# Fitting a Minibinder to the Methylmalonic Aciduria and Homocystinuria Type D Protein

The target is the methylmalonic aciduria and homocystinuria type D protein from Mamiellales, possibly a single domain of it. The binder is a 63-residue minibinder. Both the structures and the binding outcomes below are computed, not measured, so read every effect as a prediction.

Target sequence: MEYSVHTCPKRHKSEAEAMFPGLDVDDLLIIPTCQRTRIDLVQTGEDADIEKDLCLERYVAFAKRVTDRLMADGHWADYIDPCSGLSMVNKDSQQIYGEVDALVTLLNYQTINTGCCKIALHPTWGSAMYPASIFTKAPVTALQRAVQVTEAEIREHDPAA

Starting design: NLPKKRKYIIEQDGKKLEYKALNVVEAYEYFRDNGFDDAFEVTVTLDDDDDDEFRVYGVKFER

Co-folded model of the target and the binder:
């Protein structure tokens, strides 16, 4: 799993405010996560569905633990359901998060149209990428600790991972 | 077809490096190859607009 921690660019602030009504986004941290997939997710069928479900399970296990820990320490945090585009913790909005446009803004990834939708291309994995995003107002150091503890916990429960 | 390159800036202990890159992965690979390891604060300028910039912290990328 790849990830990076970003402050919110001016051009992304209105989308963050729409996702989290009433939130002060000036100190918001955005954490896009990217998983390499075994097959190209532009494909459809059972193998693509199984791969998406595995990526979703890994992401939710990571994102829920990170955000639960940050919230237990008194920090605002949330994460996006990549299936629906809806926030998982804060239920005050029906706004769907534009994950692909966020990857363009934050990571400057190339996009392609597949006829029915737009997808982002990872620079080395291409379309074999599963993206999902985490949000927090925690300080960078608190976030780094939460991530480190979470990665250690996941490795301990699944030592083959 | 390709997005416009962005300016990435890293500064540590009196060393400063600027690089125009297509994406954050290219920029971090360049910085690593030029004496900067992961976990540094990097400034990114959007569309050559110094007024719309943001920070990148704590990165984990695969080669």
């Amino acid at each position: 799993m790849e990830y990076s921690v970003h402050t919110c660019p001016k051009r992304h602030k209105s989308e963050a405010e729409a996702m989290f009504p009433g939130l002060d986004v000036d100190d918001l941290l955005i954490i896009p996560t990217c998983q390499r997939t075994r097959i190209d997710l532009v494909q459809t069928g059972e193998d693509a569905d199984i791969e998406k479900d595995l990526c979703l399970e890994r992401y939710v296990a990571f994102a829920k633990r990170v955000t639960d820990r940050l919230m237990a320490d008194g920090h605002w945090a949330d994460y996006i359901d990549p299936c629906s585009g809806l926030s998982m913790v804060n239920k005050d909005s029906q706004q769907i998060y534009g994950e692909v446009d966020a990857l363009v803004t934050l990571l400057n990834y190339q996009t392609i149209n597949t006829g029915c939708c737009k997808i982002a291309l990872h620079p080395t994995w291409g379309s074999a990428m599963y993206p999902a995003s985490i949000f927090t107002k925690a300080p960078v150091t608190a976030l780094q600790r939460a991530v480190q503890v979470t990665e250690a916990e996941i490795r301990e429960h699944d030592p083959a991972a | 077809n390709l997005p416009k390159k962005r300016k990435y800036i890293i500064e540590q202990d009196g060393k400063k490096l600027e690089y125009k890159a297509l994406n954050v992965v290219e920029a971090y690979e360049y910085f690593r190859d030029n004496g900067f390891d992961d976990a540094f604060e990097v400034t990114v300028t959007l569309d050559d607009d110094d007024d719309d910039e943001f920070r990148v912290y704590g990165v984990k990328f695969e080669r």

The starting design lays its fourth strand beside the target's N-terminal strand, where binder Arg55 and Tyr57 pair through their backbones with target Thr7 and Val5. Binder Phe54 packs on target His6, Thr7, Pro9 and Leu106. At one end, binder Asp47 and Asp52 form salt bridges with target Arg11; at the other, binder Lys60 forms one with target Glu151. Binder Arg6 and the loop before it reach target Asn108 and its neighbors.

Each variant below is compared with the working design, the best one so far.

## V24L and V56A

The first variant changes two binder valines. Val24, on helix 1, only grazes target Leu107, while Val56, on strand 4, packs on target His6.

This variant is predicted to bind better and becomes the working design. Leu24 now lightly touches target Ser4 and His6, and Ala56 touches Val5 and His6. These faint contacts don't explain the gain, and the two mutations can't be separated.

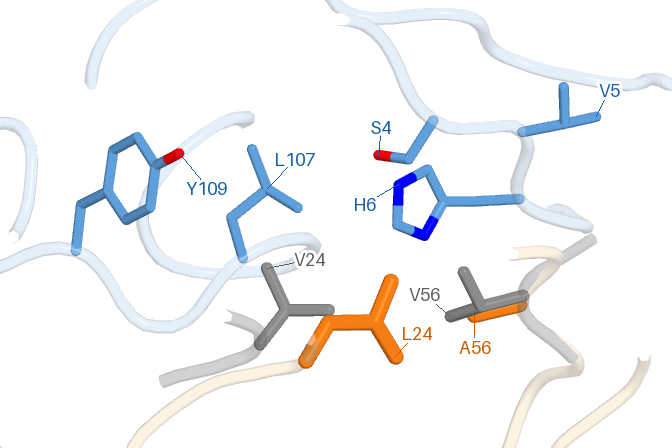
V24L and V56A near target Ser4, Val5, His6, Leu107 and Tyr109, with old side chains gray, new ones orange and target residues blue. Only one of the repeated predictions is pictured each time, with dashes for its possible hydrogen bonds; the text goes by what most predictions agree on, which may be fewer bonds.

## R6H and D52W

Binder Arg6 hydrogen-bonds through its side chain to the backbone of target Val104 and Thr105, and also bonds to Asn108. Binder Asp52 forms a salt bridge with target Arg11 and hydrogen-bonds to the backbone of Lys10 and Arg11.

Predicted affinity is far lower, so the working design stays. His6 keeps only the Asn108 contacts, and Trp52 packs on target Pro9 and Arg11. A likely factor is that tryptophan has no negative charge to offer Arg11, though R6H may share the blame.

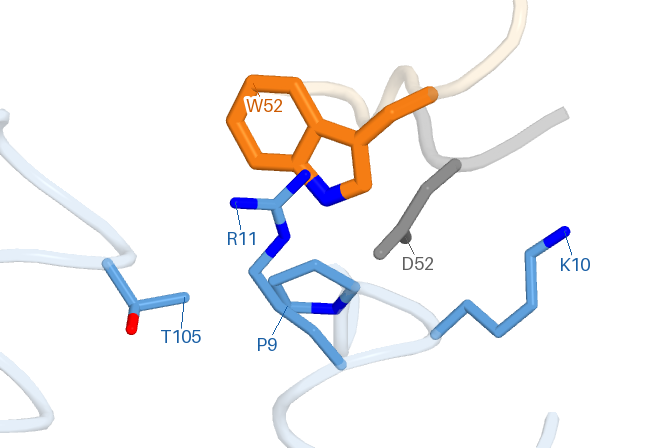
D52W near target Pro9, Lys10, Arg11 and Thr105.

## R6I and F61R

Arg6 is mutated again, this time to isoleucine. Its partner is binder Phe61, which packs on target Glu2 and Ser4.

The pair is predicted to be tolerated, with binding about the same, and is not carried forward. Ile6 still packs on target Asn108 but loses the side-chain hydrogen bonds. Arg61 still packs on Glu2, where its positive charge may help offset that loss.

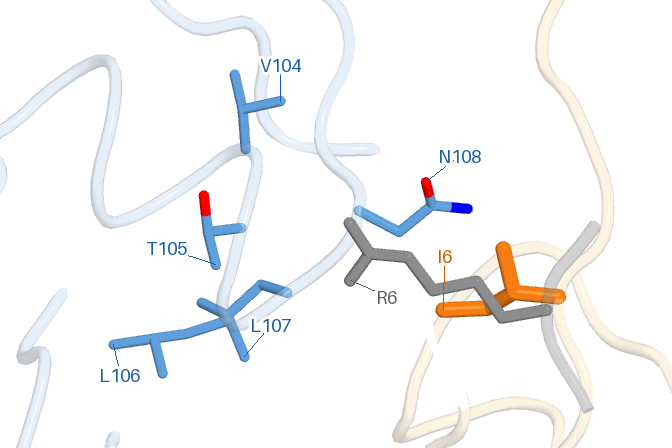
R6I near target Val104, Thr105, Leu106, Leu107 and Asn108.

## Y57W and F61M

Binder Tyr57 pairs with target Val5 through its backbone and packs on Val5 and Val140. Phe61 again packs on Glu2 and Ser4.

Predicted affinity is essentially unchanged, and the working design stays. Trp57 keeps the pairing and adds packing on target Thr7; Met61 keeps both of its neighbors. Binder Phe40 loses its packing on target Val140 and Gln144. The likely reason for the small effect is that one large aromatic replaces another, and one nonpolar side chain another.

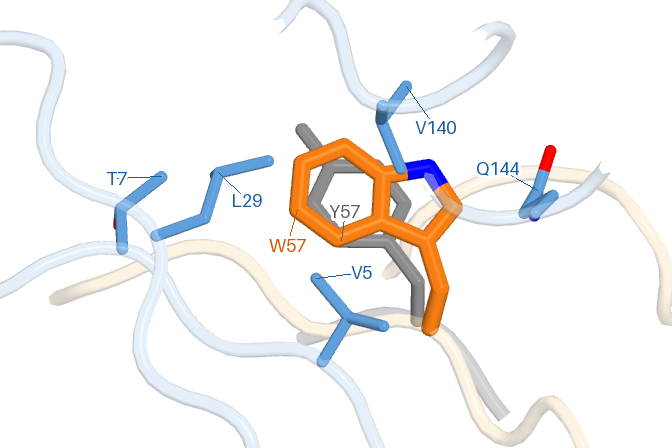
Y57W near target Val5, Thr7, Leu29, Val140 and Gln144.

## R6L and F54Y

Here Arg6, with its hydrogen bonds to target Val104, Thr105 and Asn108, becomes leucine. Phe54, packed on target His6, Pro9 and Leu106, becomes tyrosine.

This variant ranks far worse in predicted binding and is dropped. Leu6 keeps only packing on Asn108, while Tyr54 keeps its packing and adds a hydrogen bond to the backbone of Leu106. Leucine cannot replace arginine's hydrogen bonds, but neither could the isoleucine tolerated earlier, so that loss is not a full explanation.

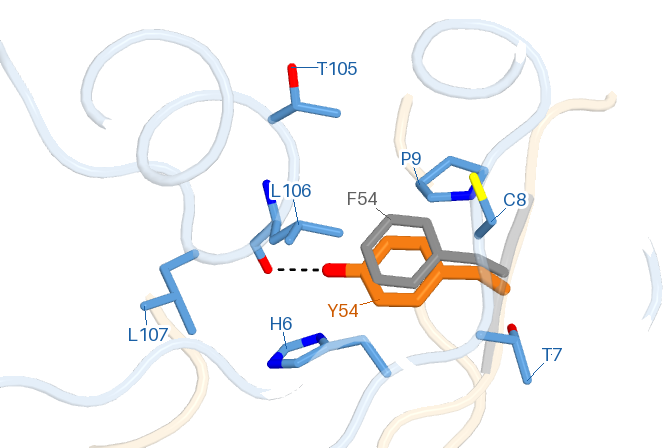
F54Y near target His6, Thr7, Cys8, Pro9, Thr105, Leu106 and Leu107.

## F40I and L46V

Both mutations trim nonpolar side chains in binder loops. Phe40 packs on target Val140 and Gln144, and Leu46 on target Pro9 and Arg11.

The variant is predicted to bind worse, leaving the working design in place. Ile40 has no steady target contact, and Val46 keeps Arg11 but loses Pro9. The smaller side chains probably cover less of the target, though their effects can't be divided.

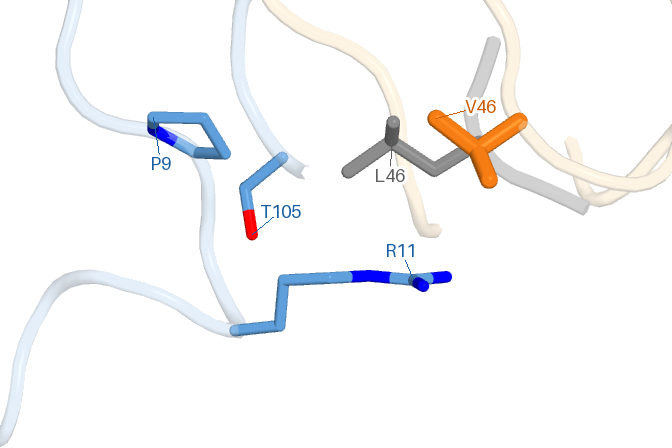
L46V near target Pro9, Arg11 and Thr105.

## L22F and L24A

Binder Leu22 hydrogen-bonds to target Asn108 through its backbone. Leu24 lightly touches target Ser4 and His6.

The pair is predicted to be highly damaging and is rejected. Phe22 keeps its backbone bond, and Ala24 even gains a backbone pairing with target Leu107 and packs on it. Phe40 loses its target packing, but so it did in the tolerated Y57W variant. The contacts don't explain this result.

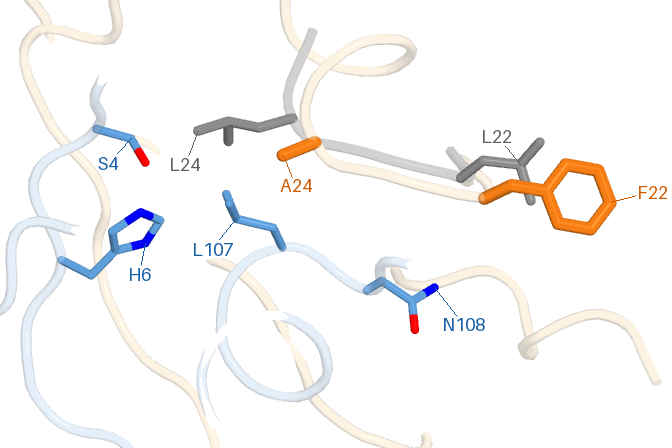
L22F and L24A near target Ser4, His6, Leu107 and Asn108.

## P3K, A56L and E62I

Binder Pro3 packs on target Asn108 and Gln110, and Ala56 grazes Val5 and His6. Glu62 hydrogen-bonds through its side chain to the backbone of target Met1, and through its own backbone to Glu2.

Predicted affinity is far lower, and the working design is kept. Lys3 has no steady target contact, Leu56 packs on His6, and Ile62 only brushes Met1. Isoleucine's side chain cannot hydrogen-bond, a plausible part of the loss, but the three mutations remain tangled.

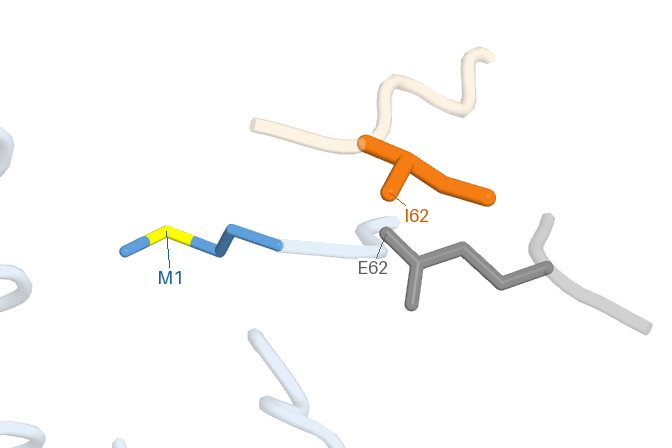
E62I near target Met1, with the old binder laid onto the new pose.

## V25K, D48E and E53Y

These mutations sit at the edge of the interface. Binder Val25 and Asp48 have no steady target contact, and Glu53 barely reaches target Pro9.

This variant ranks better in predicted binding and becomes the working design. Lys25 grazes target Thr124, Glu48 still touches nothing steadily, and Tyr53 still only brushes Pro9. Nearby, binder Asp50 gains a salt bridge with target Lys10 while Asp47 loses its own with Arg11. That exchange doesn't clearly explain the gain.

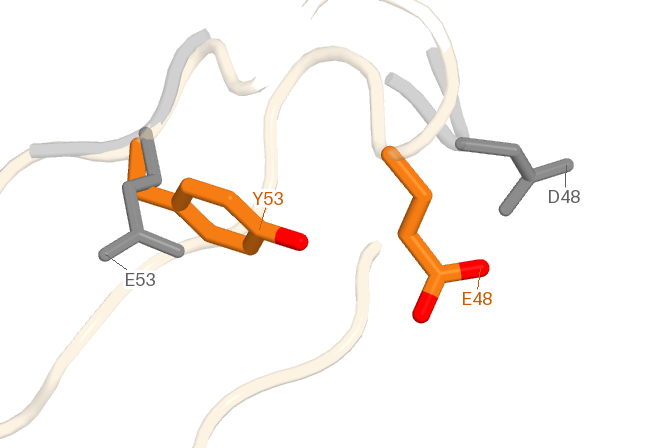
D48E and E53Y, with no target residue close enough to be drawn.

## R6K, F54Y and F61Y

Arg6 keeps its positive charge as lysine, while Phe54 and Phe61 each become tyrosine. Before the change, Arg6 has its full set of hydrogen bonds, Phe54 packs on target His6, Pro9 and Leu106, and Phe61 packs on Glu2.

The combination is predicted to bind worse and is not adopted. Lys6 only packs on Asn108, Tyr54 gains a hydrogen bond to the backbone of Leu106, and Tyr61 barely meets Glu2. Asp50 also loses its bonds to Lys10. Charge alone evidently doesn't preserve arginine's contacts, but no single mutation can be blamed.

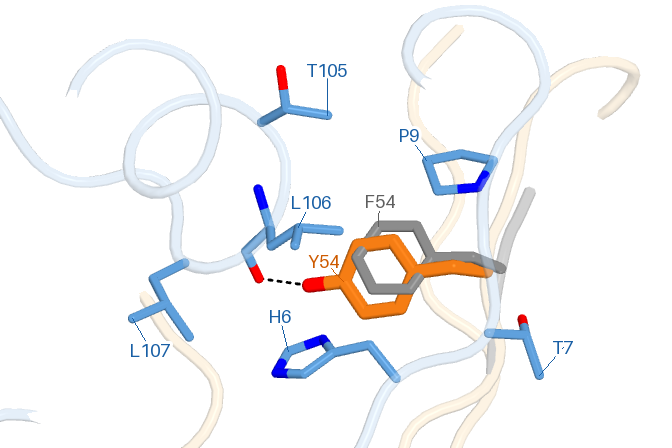
F54Y near target His6, Thr7, Pro9, Thr105, Leu106 and Leu107.

## L46R and K60E

Leu46 packs on target Pro9 and Arg11. Lys60 pairs with target Tyr3 through its backbone and forms a salt bridge with Glu151.

Predicted affinity is much lower, so the working design stands. Arg46 now sits close to Arg11, and Glu60 close to Glu151, although the Tyr3 pairing survives. Like charges repel, which probably hurts at both sites.

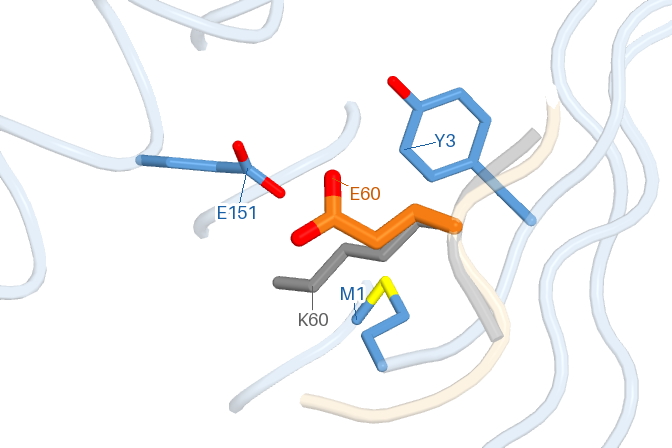
K60E near target Met1, Tyr3 and Glu151.

## L24K and D50L

Leu24 lightly touches target Ser4, His6 and Leu107. Asp50 forms a salt bridge with target Lys10 and also bonds to it through its backbone.

This variant is predicted to be highly damaging and goes no further. The model no longer places the binder with confidence, so the new contacts can't be read. Losing the negative charge opposite Lys10 may contribute, as may putting a charge on a nonpolar position.

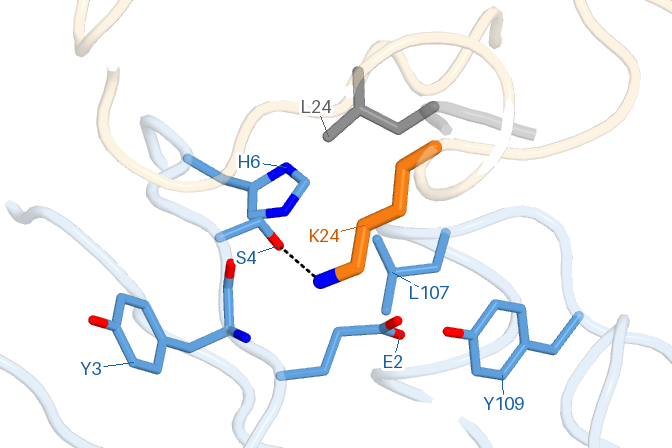
L24K near target Glu2, Tyr3, Ser4, His6, Leu107 and Tyr109.

## F54L and V59L

Phe54 packs on target His6, Pro9 and Leu106, and binder Val59 packs on Ser4.

Binding is predicted to be about the same, and the working design is unchanged. Leu54 keeps all three neighbors, while Leu59 lightly touches Tyr3, Ser4 and Val5. Both replacements are still nonpolar, which probably suits these sites.

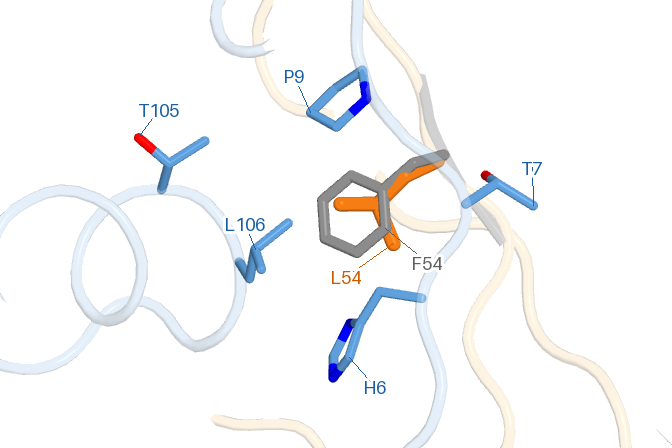
F54L near target His6, Thr7, Pro9, Thr105 and Leu106.

## A56R and F61L

Ala56 has only slight contact with target Val5 and His6, and Phe61 packs on Glu2.

The variant is predicted to bind far worse and is set aside. Arg56 hydrogen-bonds to Ser4 and packs on His6, and Leu61 still packs on Glu2. More contact has not meant better predicted binding, and the contacts offer no clear reason.

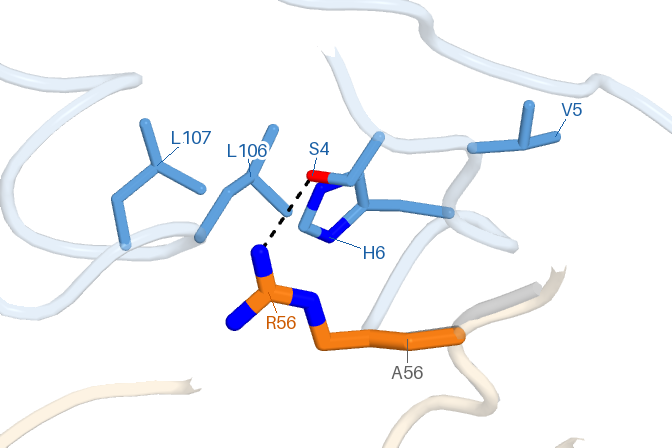
A56R near target Ser4, Val5, His6, Leu106 and Leu107.

## A56V and V59P

The first mutation returns position 56 to its original valine, replacing an alanine that only grazes Val5 and His6. The second replaces Val59, which packs on target Ser4, with proline.

Predicted affinity is higher, and this becomes the working design. Val56 packs on His6 and Pro59 keeps its place on Ser4. Binder Asp51 takes over the salt bridge to Lys10 from Asp50. Valine's larger nonpolar surface may help, but V59P could matter as much.

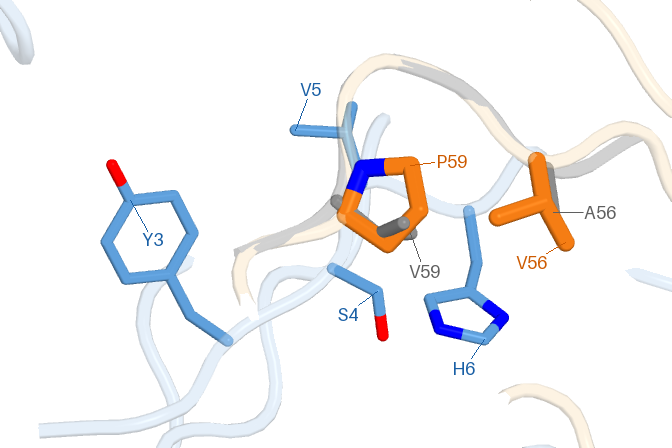
A56V and V59P near target Tyr3, Ser4, Val5 and His6.

## K4Q, F54Y and R63K

Binder Lys4 bonds to target Asn108, and Arg63 to Arg36 and Trp125, all through the binder's backbone. Phe54 packs on His6, Pro9 and Leu106.

The set is predicted to be tolerated, with no real change, and the working design stays. Every one of these contacts persists, and Tyr54 adds a hydrogen bond to the backbone of Leu106. Backbone bonds can survive a change of side chain, which probably accounts for the mild effect.

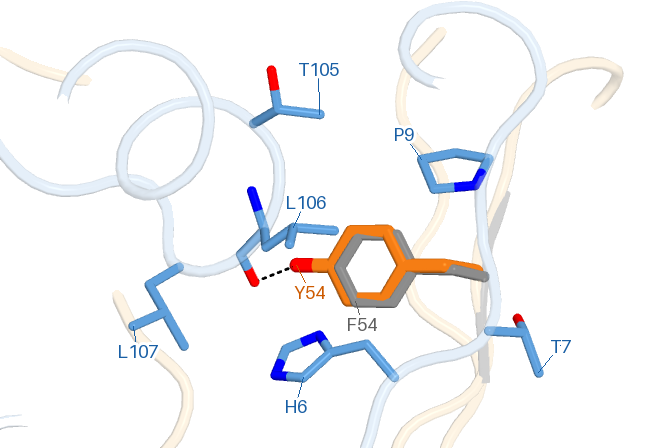
F54Y near target His6, Thr7, Pro9, Thr105, Leu106 and Leu107.

## The final design

The best design overall is the one that gained A56V and V59P. It differs from the start by V24L, V25K, D48E, E53Y and V59P, and its predicted affinity is far higher.

Final design: NLPKKRKYIIEQDGKKLEYKALNLKEAYEYFRDNGFDDAFEVTVTLDEDDDDYFRVYGPKFER

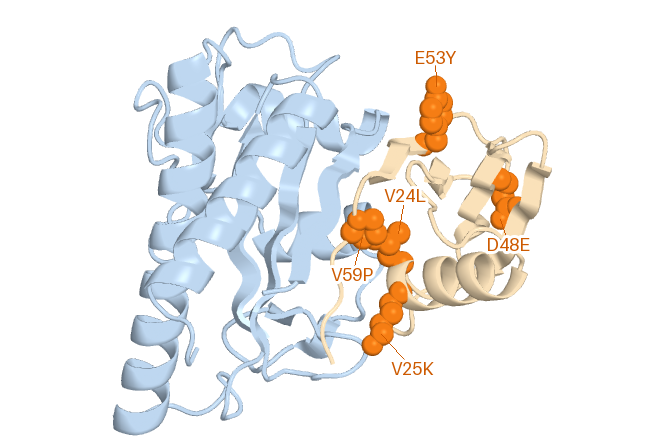
The whole final complex, with the target pale blue, the binder pale orange and the side chains that differ from the start shown as orange spheres.

## What this target wants from a binder

The predictions favor a strand laid along target residues 3 to 7, with charges matched at both ends. Near target Lys10 and Arg11, they favor acids: Asp52 holds Arg11, and Asp50 or Asp51 can hold Lys10. Variants losing an acid at 50 or 52 fared far worse, though always alongside another mutation. At the far end, Lys60 suits Glu151. Avoid like charges at either site.

Between them, position 54 wants a sizeable side chain that can pack on His6, Pro9 and Leu106. Phenylalanine serves, and leucine or tyrosine can be tolerated. Position 57 accepts tyrosine or tryptophan. Position 46 seems to prefer leucine, since valine and arginine both came with losses. At position 56, valine and alanine each appear in improved designs, while leucine and arginine appear only in much weaker ones.

Arg6 is worth keeping for its hydrogen bonds, but with doubt: histidine, leucine and lysine accompanied losses, yet isoleucine was tolerated. Glu62 also looks useful, on the evidence of one crowded variant. Leucine at 24 and proline at 59 belong to the best design, though neither was tested alone.

Finally, counting contacts is not enough. Some variants gained contacts and ranked worse, and the edge mutations V25K, D48E and E53Y came with a gain that their contacts barely explain.